The target is a bacterial archease, a small protein best known as a helper of the RNA ligase RtcB; the sequence may be one domain of it. The binder is a 93-residue helical minibinder.

Target sequence: MEKKYEVLPTTADVGLIAYGEDLITLFKNAAEGMFDLVAEMENVKPEKEEIVDITSPNLEELLVAWLNEMILLFDARWFLAKEYDITELSEKHLKAVVKGETYNAERHAIKTGIKGATYHKLEVKKMDGLWRAQVIFDV

Starting design: NDEEILEKLIDEMIKVGEKILKEFMKIKGVSEDDEEFKKVMMDFFKRVVKSYFEGLYDNGLFNPENILKAVIKIIESFLRYLESYYEYRKEKQ

Folding the sequences together gives this model.
């Protein structure tokens, strides 16, 4: 599997389609794809840690909660998430150690502002042994 | 002290979120007994409030101007999430 995600353009917002051989990989690739929309991630170093522990009623809503938690780390704390150690993942619970660093204007270039991951046309499904998720962001 | 102000401001914002959620559910016809709707929305709101205010406090930016900007962002975020979640729940029913 070579493709981790792809951009899904819309008229007013931007979408992402993420892939993974398992759910942990799917969630990691979704977050990575989202941050690639936000900033040039090549120069982000995994030097600081943030703990994520979230619950949700089901898998689709859990993905949205996960992405919004990543957006919140950036919006509220200027944290650019680079590496994801997801230690627990079920349909209703996710626990992770996320590694990255604080935005630095001399090293990091910002691309797109994302206001939030939405529930619009939200989809998480497994097809032919591959997980696929579609998320629309409010920009 | 500043820590007491931080905690009080978080508590007051949570109360504001509860009022907004109650009115939104009433206007949209979401049952008061829909505990899942309330939990999902309040869990989101509490995380957003704490992250913004604690982020300002931890970085030495906890002043009136930045607090007001954060309040605006918090409320805007909550209203977008409320509308999106309401539509999602409606489509699933």
């Amino acid at each position: 599997m070579e493709k981790k995600y792809e951009v899904l353009p819309t008229t007013a917002d931007v979408g992402l389609i993420a892939y993974g051989e398992d759910l942990i990989t799917l969630f990691k690739n979704a977050a990575e794809g989202m941050f690639d929309l936000v900033a040039e991630m090549e120069n982000v170093k995994p030097e600081k840690e943030e703990i994520v522990d979230i619950t949700s009623p089901n898998l689709e809503e859990l993905l949205v909660a996960w992405l919004n938690e990543m957006i919140l780390l950036f919006d509220a704390r200027w944290f650019l998430a680079k590496e994801y150690d997801i230690t627990e993942l079920s349909e209703k619970h996710l626990k992770a150690v996320v590694k990255g660093e604080t935005y630095n204007a001399e090293r990091h270039a910002i691309k797109t502002g994302i206001k939030g991951a939405t529930y619009h046309k939200l989809e998480v499904k497994k097809m032919d042994g591959l997980w696929r998720a579609q998320v629309i962001f409010d920009v | 002290n500043d820590e007491e102000i931080l905690e009080k401001l978080i508590d007051e914002m949570i109360k504001v979120g509860e009022k907004i959620l109650k009115e939104f559910m009433k206007i949209k016809g979401v049952s008061e007994d829909d505990e899942e709707f309330k939990k999902v929305m309040m869990d989101f709101f509490k995380r957003v409030v704490k992250s913004y205010f604690e982020g300002l406090y931890d970085n030495g930016l906890f002043n009136p101007e930045n607090i007001l900007k954060a309040v605006i962002k918090i409320i805007e975020s909550f209203l977008r999430y409320l509308e999106s979640y309401y539509e999602y729940r409606k489509e699933k029913q």

The starting design laid its second and third helices across the target. From helix 2, Val40 packed on the target's Pro57, Arg47 formed a salt bridge with Glu69, Tyr52 covered Leu72, Asp75 and Ala76, and Asp58 paired with Arg77. From helix 3, Arg80 reached Lys115 and Asp138, Tyr81, Ser84, Tyr85 and Tyr88 gathered around Tyr119, and Tyr85, Tyr88 and Lys92 engaged the acidic pair Glu60 and Glu61.

Structures and outcomes alike were computed, not measured: each effect came from comparing how a structure prediction model scored the interfaces. Whether any of these designs really binds is unknown. Each round mutated the best design so far, called the reference.

### Round 1: F44Q, R47F, Y81H, Y88K

All four binder residues touched the target. Phe44 packed on Asn68, Arg47 on Ile54 with a salt bridge to Glu69, and Tyr81 both packed on and hydrogen-bonded Tyr119. Tyr88 packed on Glu61 and Tyr119 and hydrogen-bonded Glu60.

Scored together, the verdict was a large predicted loss, and the reference stayed as it was. The model could not place this variant with confidence, so there were no new contacts to trust. With four contact residues changed at once, the blame can't be assigned to any one.

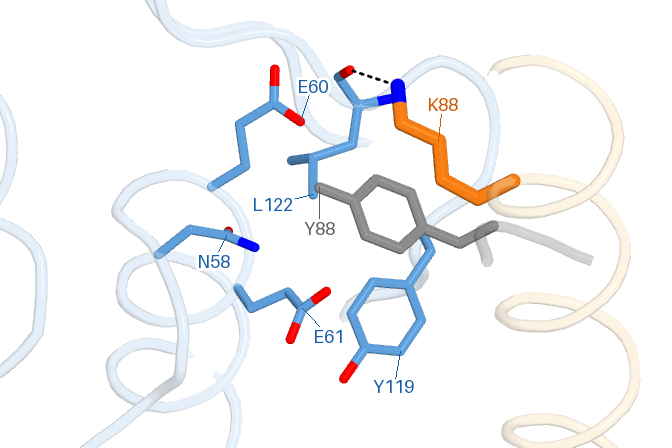
Y88K on binder helix 3, with the old side chain in gray, the new one in orange and the target's Asn58, Glu60, Glu61, Tyr119 and Leu122 in blue. Here and below, any dashes link polar atoms that lie close in one sampled model; the discussion ignores those that don't recur across predictions.

### Round 2: E54D, N59Q, L61F, R80M

Glu54 and Asn59, on helix 2, only grazed the target's Arg77 and Trp78. Leu61, in the loop that follows, packed on Trp78. Arg80 hydrogen-bonded the backbone of Lys115, packed on that residue and formed a salt bridge with Asp138.

The consequence of the set was essentially unchanged predicted binding; the reference was kept. Met80 still packed on Asp138 but lost the salt bridge, and Phe61 lost its hold on Trp78. In exchange, Gln59 hydrogen-bonded the backbone of Ala76, and the binder's Tyr81 did the same with Ala117. These gains and losses may have offset each other.

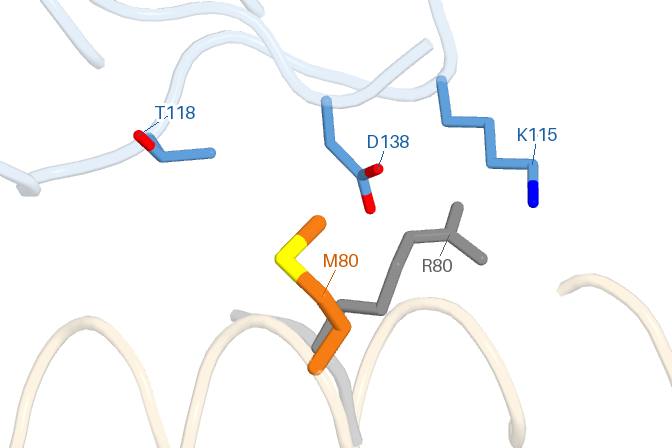
R80M on binder helix 3, shown with the target's Lys115, Thr118 and Asp138.

### Round 3: L61Q, Y88F

This round returned to two positions. Leu61 packed on the target's Trp78, while Tyr88 packed on Glu61 and Tyr119 and hydrogen-bonded Glu60.

Against the target, the pair was a predicted regression from the reference, which stood. Gln61 made no steady contact. Phe88 kept the packing but lost the hydrogen bond, as expected of a ring without a hydroxyl. That loss probably contributed, though the two mutations were not separated.

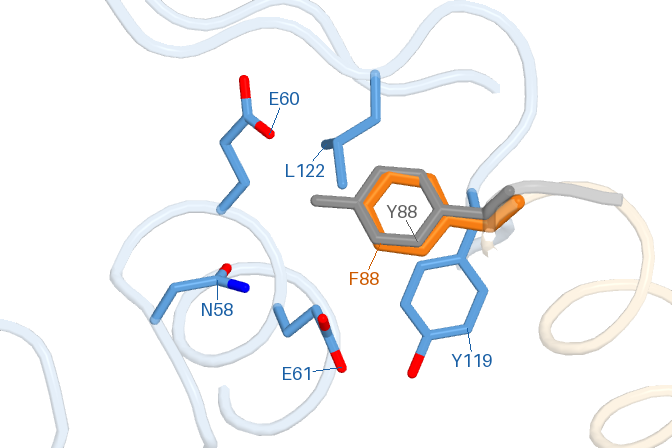
Y88F on binder helix 3, beside the target's Asn58, Glu60, Glu61, Tyr119 and Leu122.

### Round 4: S51G

Ser51 sat midway along helix 2, packed on the target's Leu72. Glycine removes the side chain altogether.

Scored alone, S51G came out as a predicted gain and became the new reference. Gly51 only brushed Leu72 and Ala76, and neighboring Val48 loosened its packing on Leu72 too. Since contact went down, the likeliest reason is that this spot is tight and does better with less bulk.

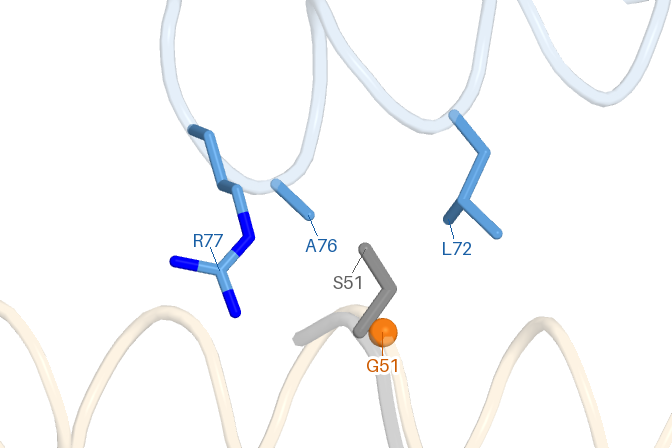
S51G on binder helix 2, with the target's Leu72, Ala76 and Arg77.

### Round 5: F44A, V48N

Both residues lay on helix 2. Phe44 packed on the target's Asn68, and Val48 now made only slight contact with Leu72.

The consequence was stronger predicted binding, and both mutations were carried forward. Ala44 made no steady contact and Asn48 still only skimmed Leu72. Elsewhere, the binder's Met41 now packed on Tyr119, Arg80 on Asp138, and Tyr81 hydrogen-bonded Asn68. A large greasy ring against a polar asparagine was perhaps a poor match, but the pair was tested only together.

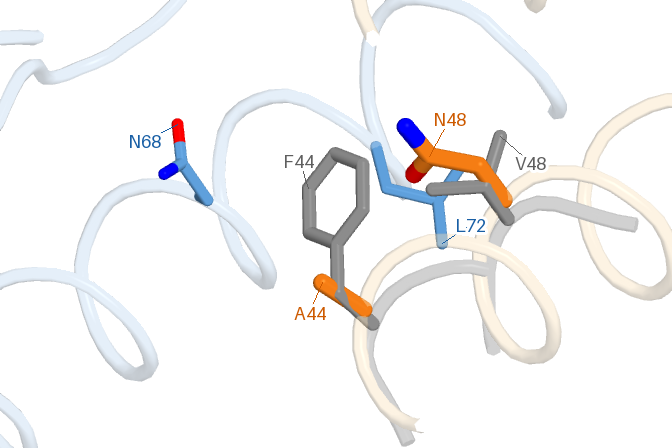
F44A and V48N on binder helix 2, near the target's Asn68 and Leu72.

### Round 6: V49A, V71I

Val49, on helix 2, and Val71, on helix 3, made no steady contact with the target. Both mutations swapped one hydrophobic side chain for another of slightly different size.

Against the target, the pair was predicted to bring no real change from the reference, which was retained. The new residues made no steady contact either, which fits the flat result.

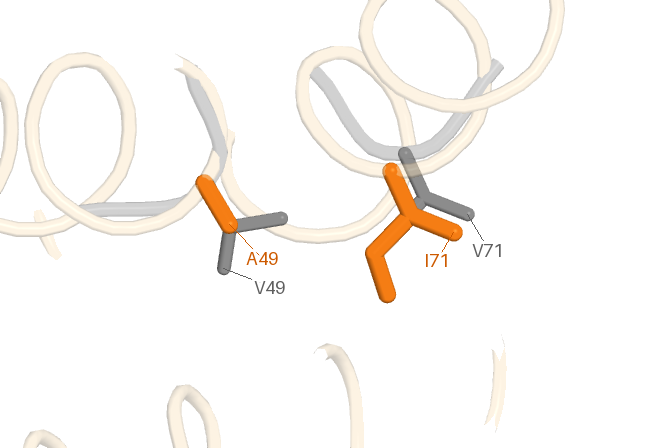
V49A and V71I on the binder, where no target residue is close enough to be drawn.

### Round 7: G55K

Gly55, one helical turn beyond Gly51, barely met the target's Ala76 and Arg77. Lysine adds a long, positively charged chain.

Scored alone, G55K was a large predicted loss, so glycine stayed. Lys55 actually gained contacts: it packed on Ala76 and hydrogen-bonded the backbone of Asp75, while the binder's Ser84 hydrogen-bonded the backbone of His120. The probable problem is bulk forced into a close-fitting spot.

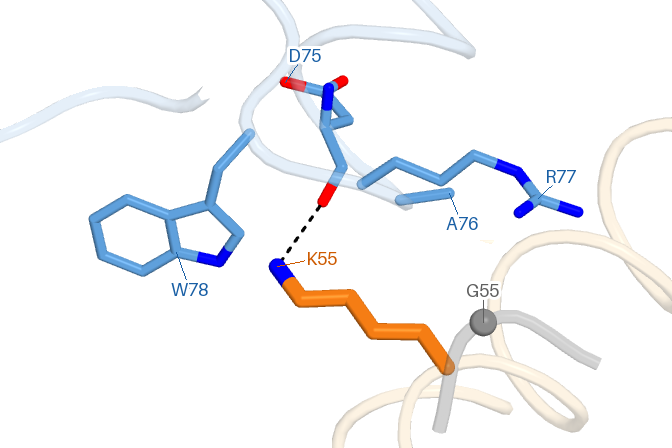
G55K on binder helix 2, with the target's Asp75, Ala76, Arg77 and Trp78.

### Round 8: S31D, E91A

Ser31 sat in the loop before helix 2 and Glu91 near the end of helix 3. Neither made steady contact with the target.

The consequence was preserved predicted binding, with the reference unchanged. Asp31 and Ala91 were just as uninvolved, so a charge added at one place and removed at the other had little to act on.

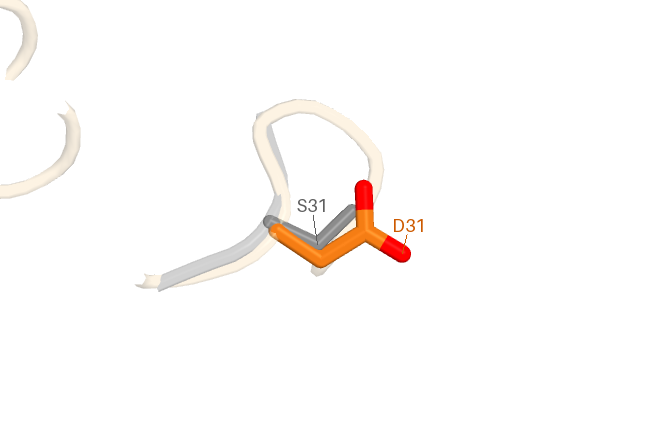
S31D in the binder's loop, with no target residue close enough to be drawn.

### Round 9: D11E, Y81D, E83K, E91A

Only Tyr81 was at the interface. It packed on the target's Val64 and Tyr119 and hydrogen-bonded Asn68 and Tyr119. Asp11, on helix 1, and Glu83 and Glu91, on helix 3, made no steady contact.

Against the target, the set was a predicted improvement on the reference, and all four mutations were carried forward. Asp81 barely met Ala117 and Tyr119, so a good deal of contact was given up. Next door, Arg80 regained its hydrogen bond to the backbone of Lys115. The contacts don't clearly explain the gain, and no single mutation can claim it.

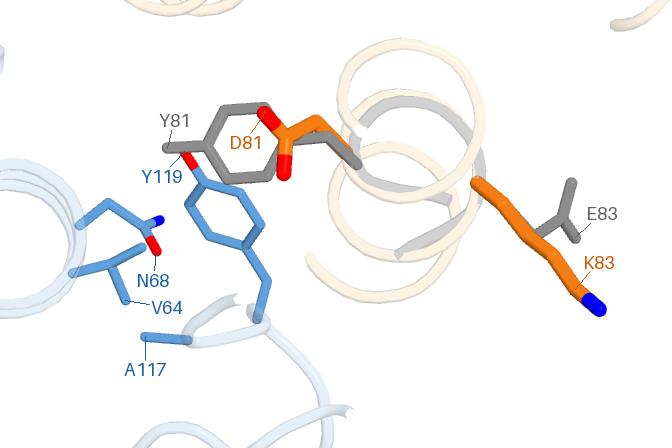
Y81D and E83K on binder helix 3, with the target's Val64, Asn68, Ala117 and Tyr119.

### Round 10: G51P

The glycine introduced at position 51 just touched the target's Leu72 and Ala76. Proline is bulkier and rigid.

Scored alone, G51P gave a large predicted loss, and Gly51 was kept. Pro51 packed on Leu72, but the binder's Asp58 lost its salt bridge with Arg77. Proline is a poor fit in the middle of a helix, so a disturbed helix 2 is the likely cause.

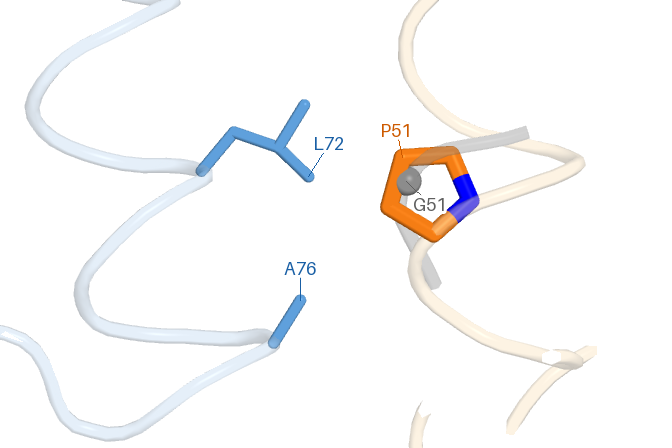
G51P on binder helix 2, facing the target's Leu72 and Ala76.

### Round 11: D58E, Y85Q

Asp58, at the end of helix 2, formed a salt bridge with the target's Arg77. Tyr85, on helix 3, packed on Glu61 and Tyr119 and hydrogen-bonded Glu61.

The consequence was weaker predicted binding, and the reference stayed. Glu58 kept the salt bridge. Gln85 kept its hydrogen bond and its packing on Tyr119, but no longer packed on Glu61. The binder's Arg89 gained a salt bridge with Glu61, while Met41 lost Tyr119. The missing aromatic ring is the likelier cause, though D58E was not tested apart from it.

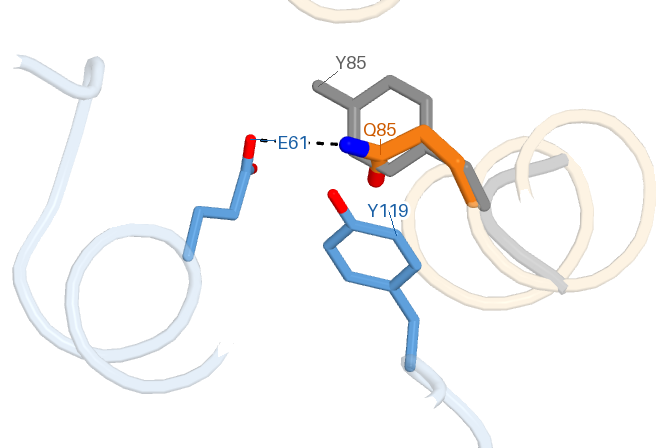
Y85Q on binder helix 3, with the target's Glu61 and Tyr119.

### Round 12: E54K

Glu54 made only marginal contact with the target's Arg77. Lysine reverses its charge.

Against the target, E54K was predicted to leave the reference's standing unchanged, and it was not adopted. Lys54 touched Arg77 just as lightly. The contact was probably too slight for charge to matter much.

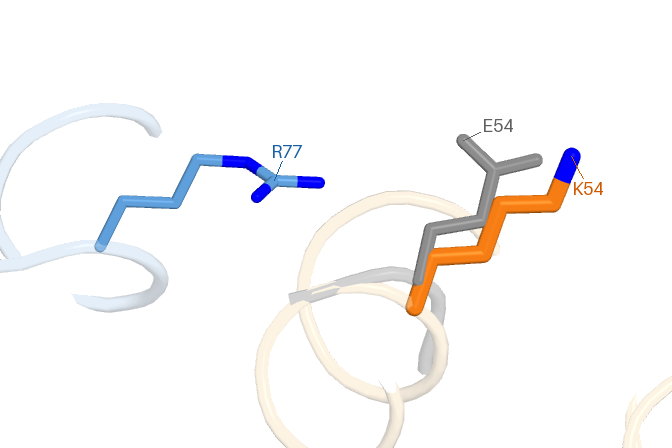
E54K on binder helix 2, with the target's Arg77.

### Round 13: G51T

Position 51 came up again, with Gly51 still lightly touching the target's Leu72 and Ala76. Threonine brings back a small, branched side chain.

Scored alone, G51T was a predicted loss, and glycine remained. Thr51 packed on Leu72 and Ala76, and the binder's Asn48 joined it on Leu72. However, Tyr52 lost its hydrogen bond to Asp75, and Asp58 its salt bridge with Arg77. Again, added bulk here seems to have cost more than its contacts returned.

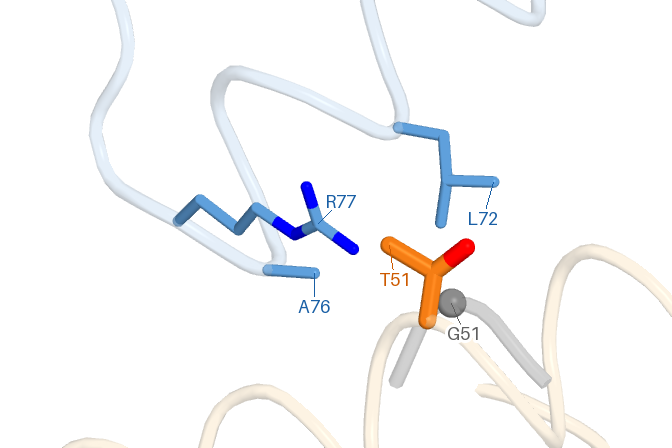
G51T on binder helix 2, with the target's Leu72, Ala76 and Arg77.

### Round 14: V40F, K69I

Val40, on helix 2, packed on the target's Pro57. Lys69, at the start of helix 3, made no steady contact.

The consequence was predicted binding about as strong as before, so neither mutation was kept. Phe40 spread over Ser56, Pro57, Glu61 and Tyr119, and the binder's Ser84 hydrogen-bonded the backbone of His120. Ile69 remained uninvolved. The contacts don't show why so much extra packing brought no benefit.

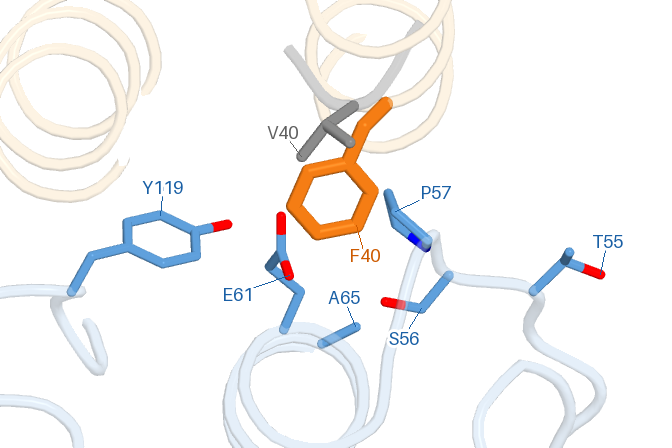
V40F on binder helix 2, with the target's Thr55, Ser56, Pro57, Glu61, Ala65 and Tyr119.

### Round 15: R47E, R89K

In the reference, Arg47 packed on the target's Ile54 and no longer showed its original salt bridge with Glu69. Arg89, on helix 3, barely reached Glu61.

Against the target, the pair was predicted to be level with the reference, which was left as it was. Glu47 sat close to Glu69, an unfavorable pairing of like charges, while Lys89 formed a salt bridge with Glu61. One may have balanced the other.

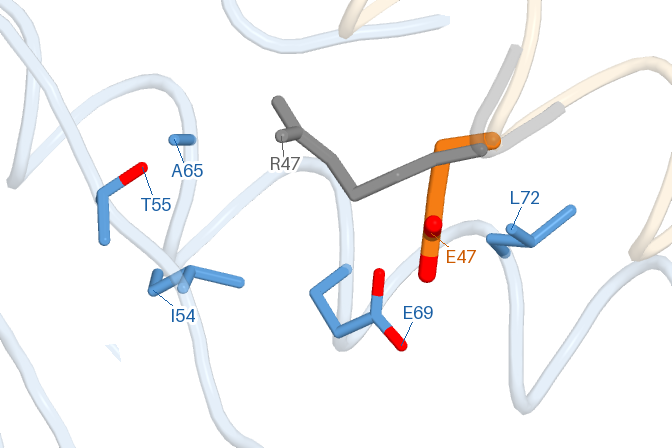
R47E on binder helix 2, with the target's Ile54, Thr55, Ala65, Glu69 and Leu72.

### Round 16: E36L, R47H, Y52T, Y88L

Glu36 packed on the target's Pro57 but sat near the like-charged Glu61. Arg47 packed on Ile54. Tyr52 covered Leu72, Asp75 and Ala76 and hydrogen-bonded Asp75. Tyr88 packed on Glu61, Tyr119 and Leu122 and hydrogen-bonded Glu60.

Scored together, these four brought a large predicted loss, and none was kept. The model again had no reliable placement to offer, so the new contacts are unknown. Losing two tyrosines that both packed and hydrogen-bonded is a plausible cause, but the set can't prove it.

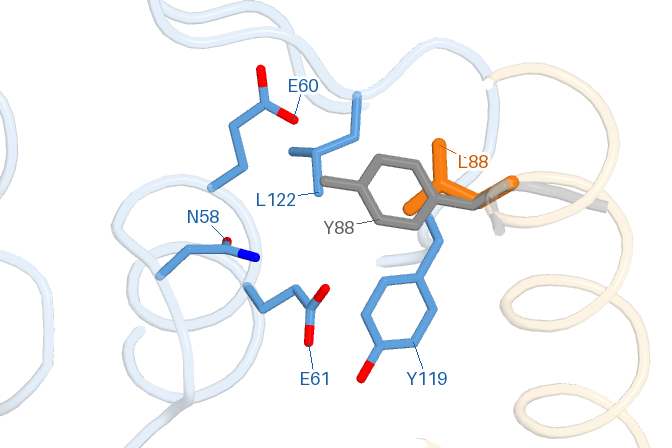
Y88L on binder helix 3, the variant laid onto the earlier design's pose, with the target's Asn58, Glu60, Glu61, Tyr119 and Leu122.

### Round 17: Y52R, G55R

Tyr52 still packed on the target's Leu72, Asp75 and Ala76 and hydrogen-bonded Asp75. Gly55 lightly touched Ala76 and Arg77.

The consequence was far weaker predicted binding, and the reference held. Arg52 kept Leu72 and Asp75 and formed a salt bridge with Asp75, as did the binder's Lys73. Arg55 packed on Ala76 and Arg77 and hydrogen-bonded the backbone of Ala76, but Asp58 lost its salt bridge with Arg77. Bulk at position 55 is again a likely culprit, with the loss of Tyr52 a possible second.

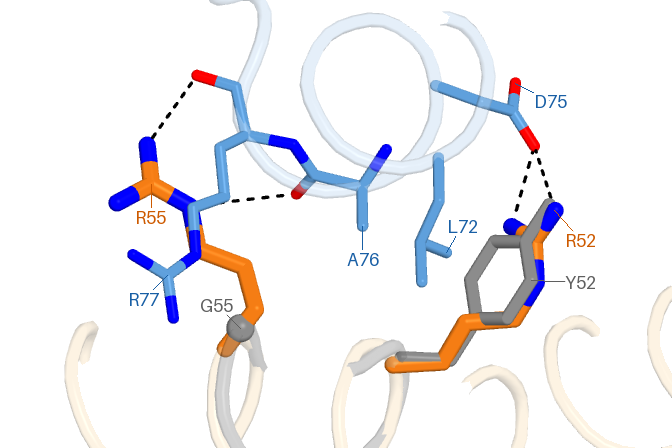
Y52R and G55R on binder helix 2, with the target's Leu72, Asp75, Ala76 and Arg77.

### The best design

The overall best was the reference set in round 9, which combined S51G, F44A, V48N, D11E, Y81D, E83K and E91A. It was predicted to be far better than the starting design, with a confidently modelled interface.

Final design: NDEEILEKLIEEMIKVGEKILKEFMKIKGVSEDDEEFKKVMMDAFKRNVKGYFEGLYDNGLFNPENILKAVIKIIESFLRDLKSYYEYRKAKQ

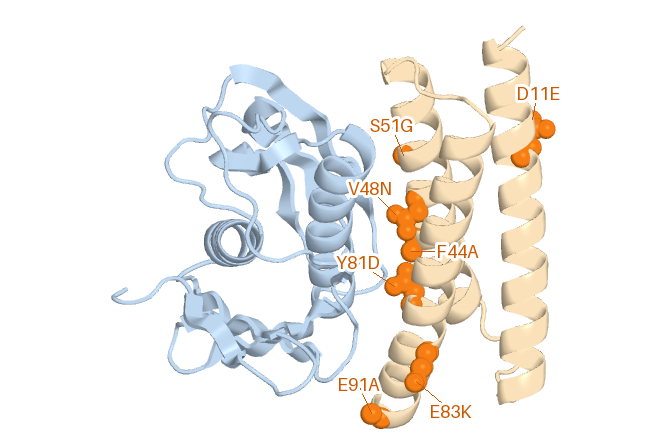
The whole final complex, with the target in pale blue, the binder in pale orange and the side chains that differ from the start as orange spheres.

### What this target wants from a binder

The predictions favor a close-fitting helix 2 against the target's Leu72 and Ala76. Position 51 gave the clearest lesson: glycine was favored over serine, threonine and proline, each compared on its own. Position 55 also favored glycine; lysine failed there alone, and arginine failed alongside Y52R. New contacts at these sites did not make up for added bulk.

Around the target's Glu60, Glu61 and Tyr119, the predictions favor tyrosines at 85 and 88, which can pack and hydrogen-bond at once. Every set that replaced either one lost ground, though neither was tested alone. Tyr52, over Leu72 and Asp75, carries the same advice and the same doubt.

Charge is best matched to the target: an acid at 58 for Arg77, and a base at 92 for Glu60. Arg80 suits Asp138, though a set containing R80M held level. Position 54 tolerated either charge.

Finally, more contact is not always better. Phenylalanine at 40 added packing without a predicted benefit, while the sets containing F44A and Y81D improved as those side chains let go of the target. The predictions favor keeping the tyrosines and matched charges, and avoiding bulk where the helix runs close.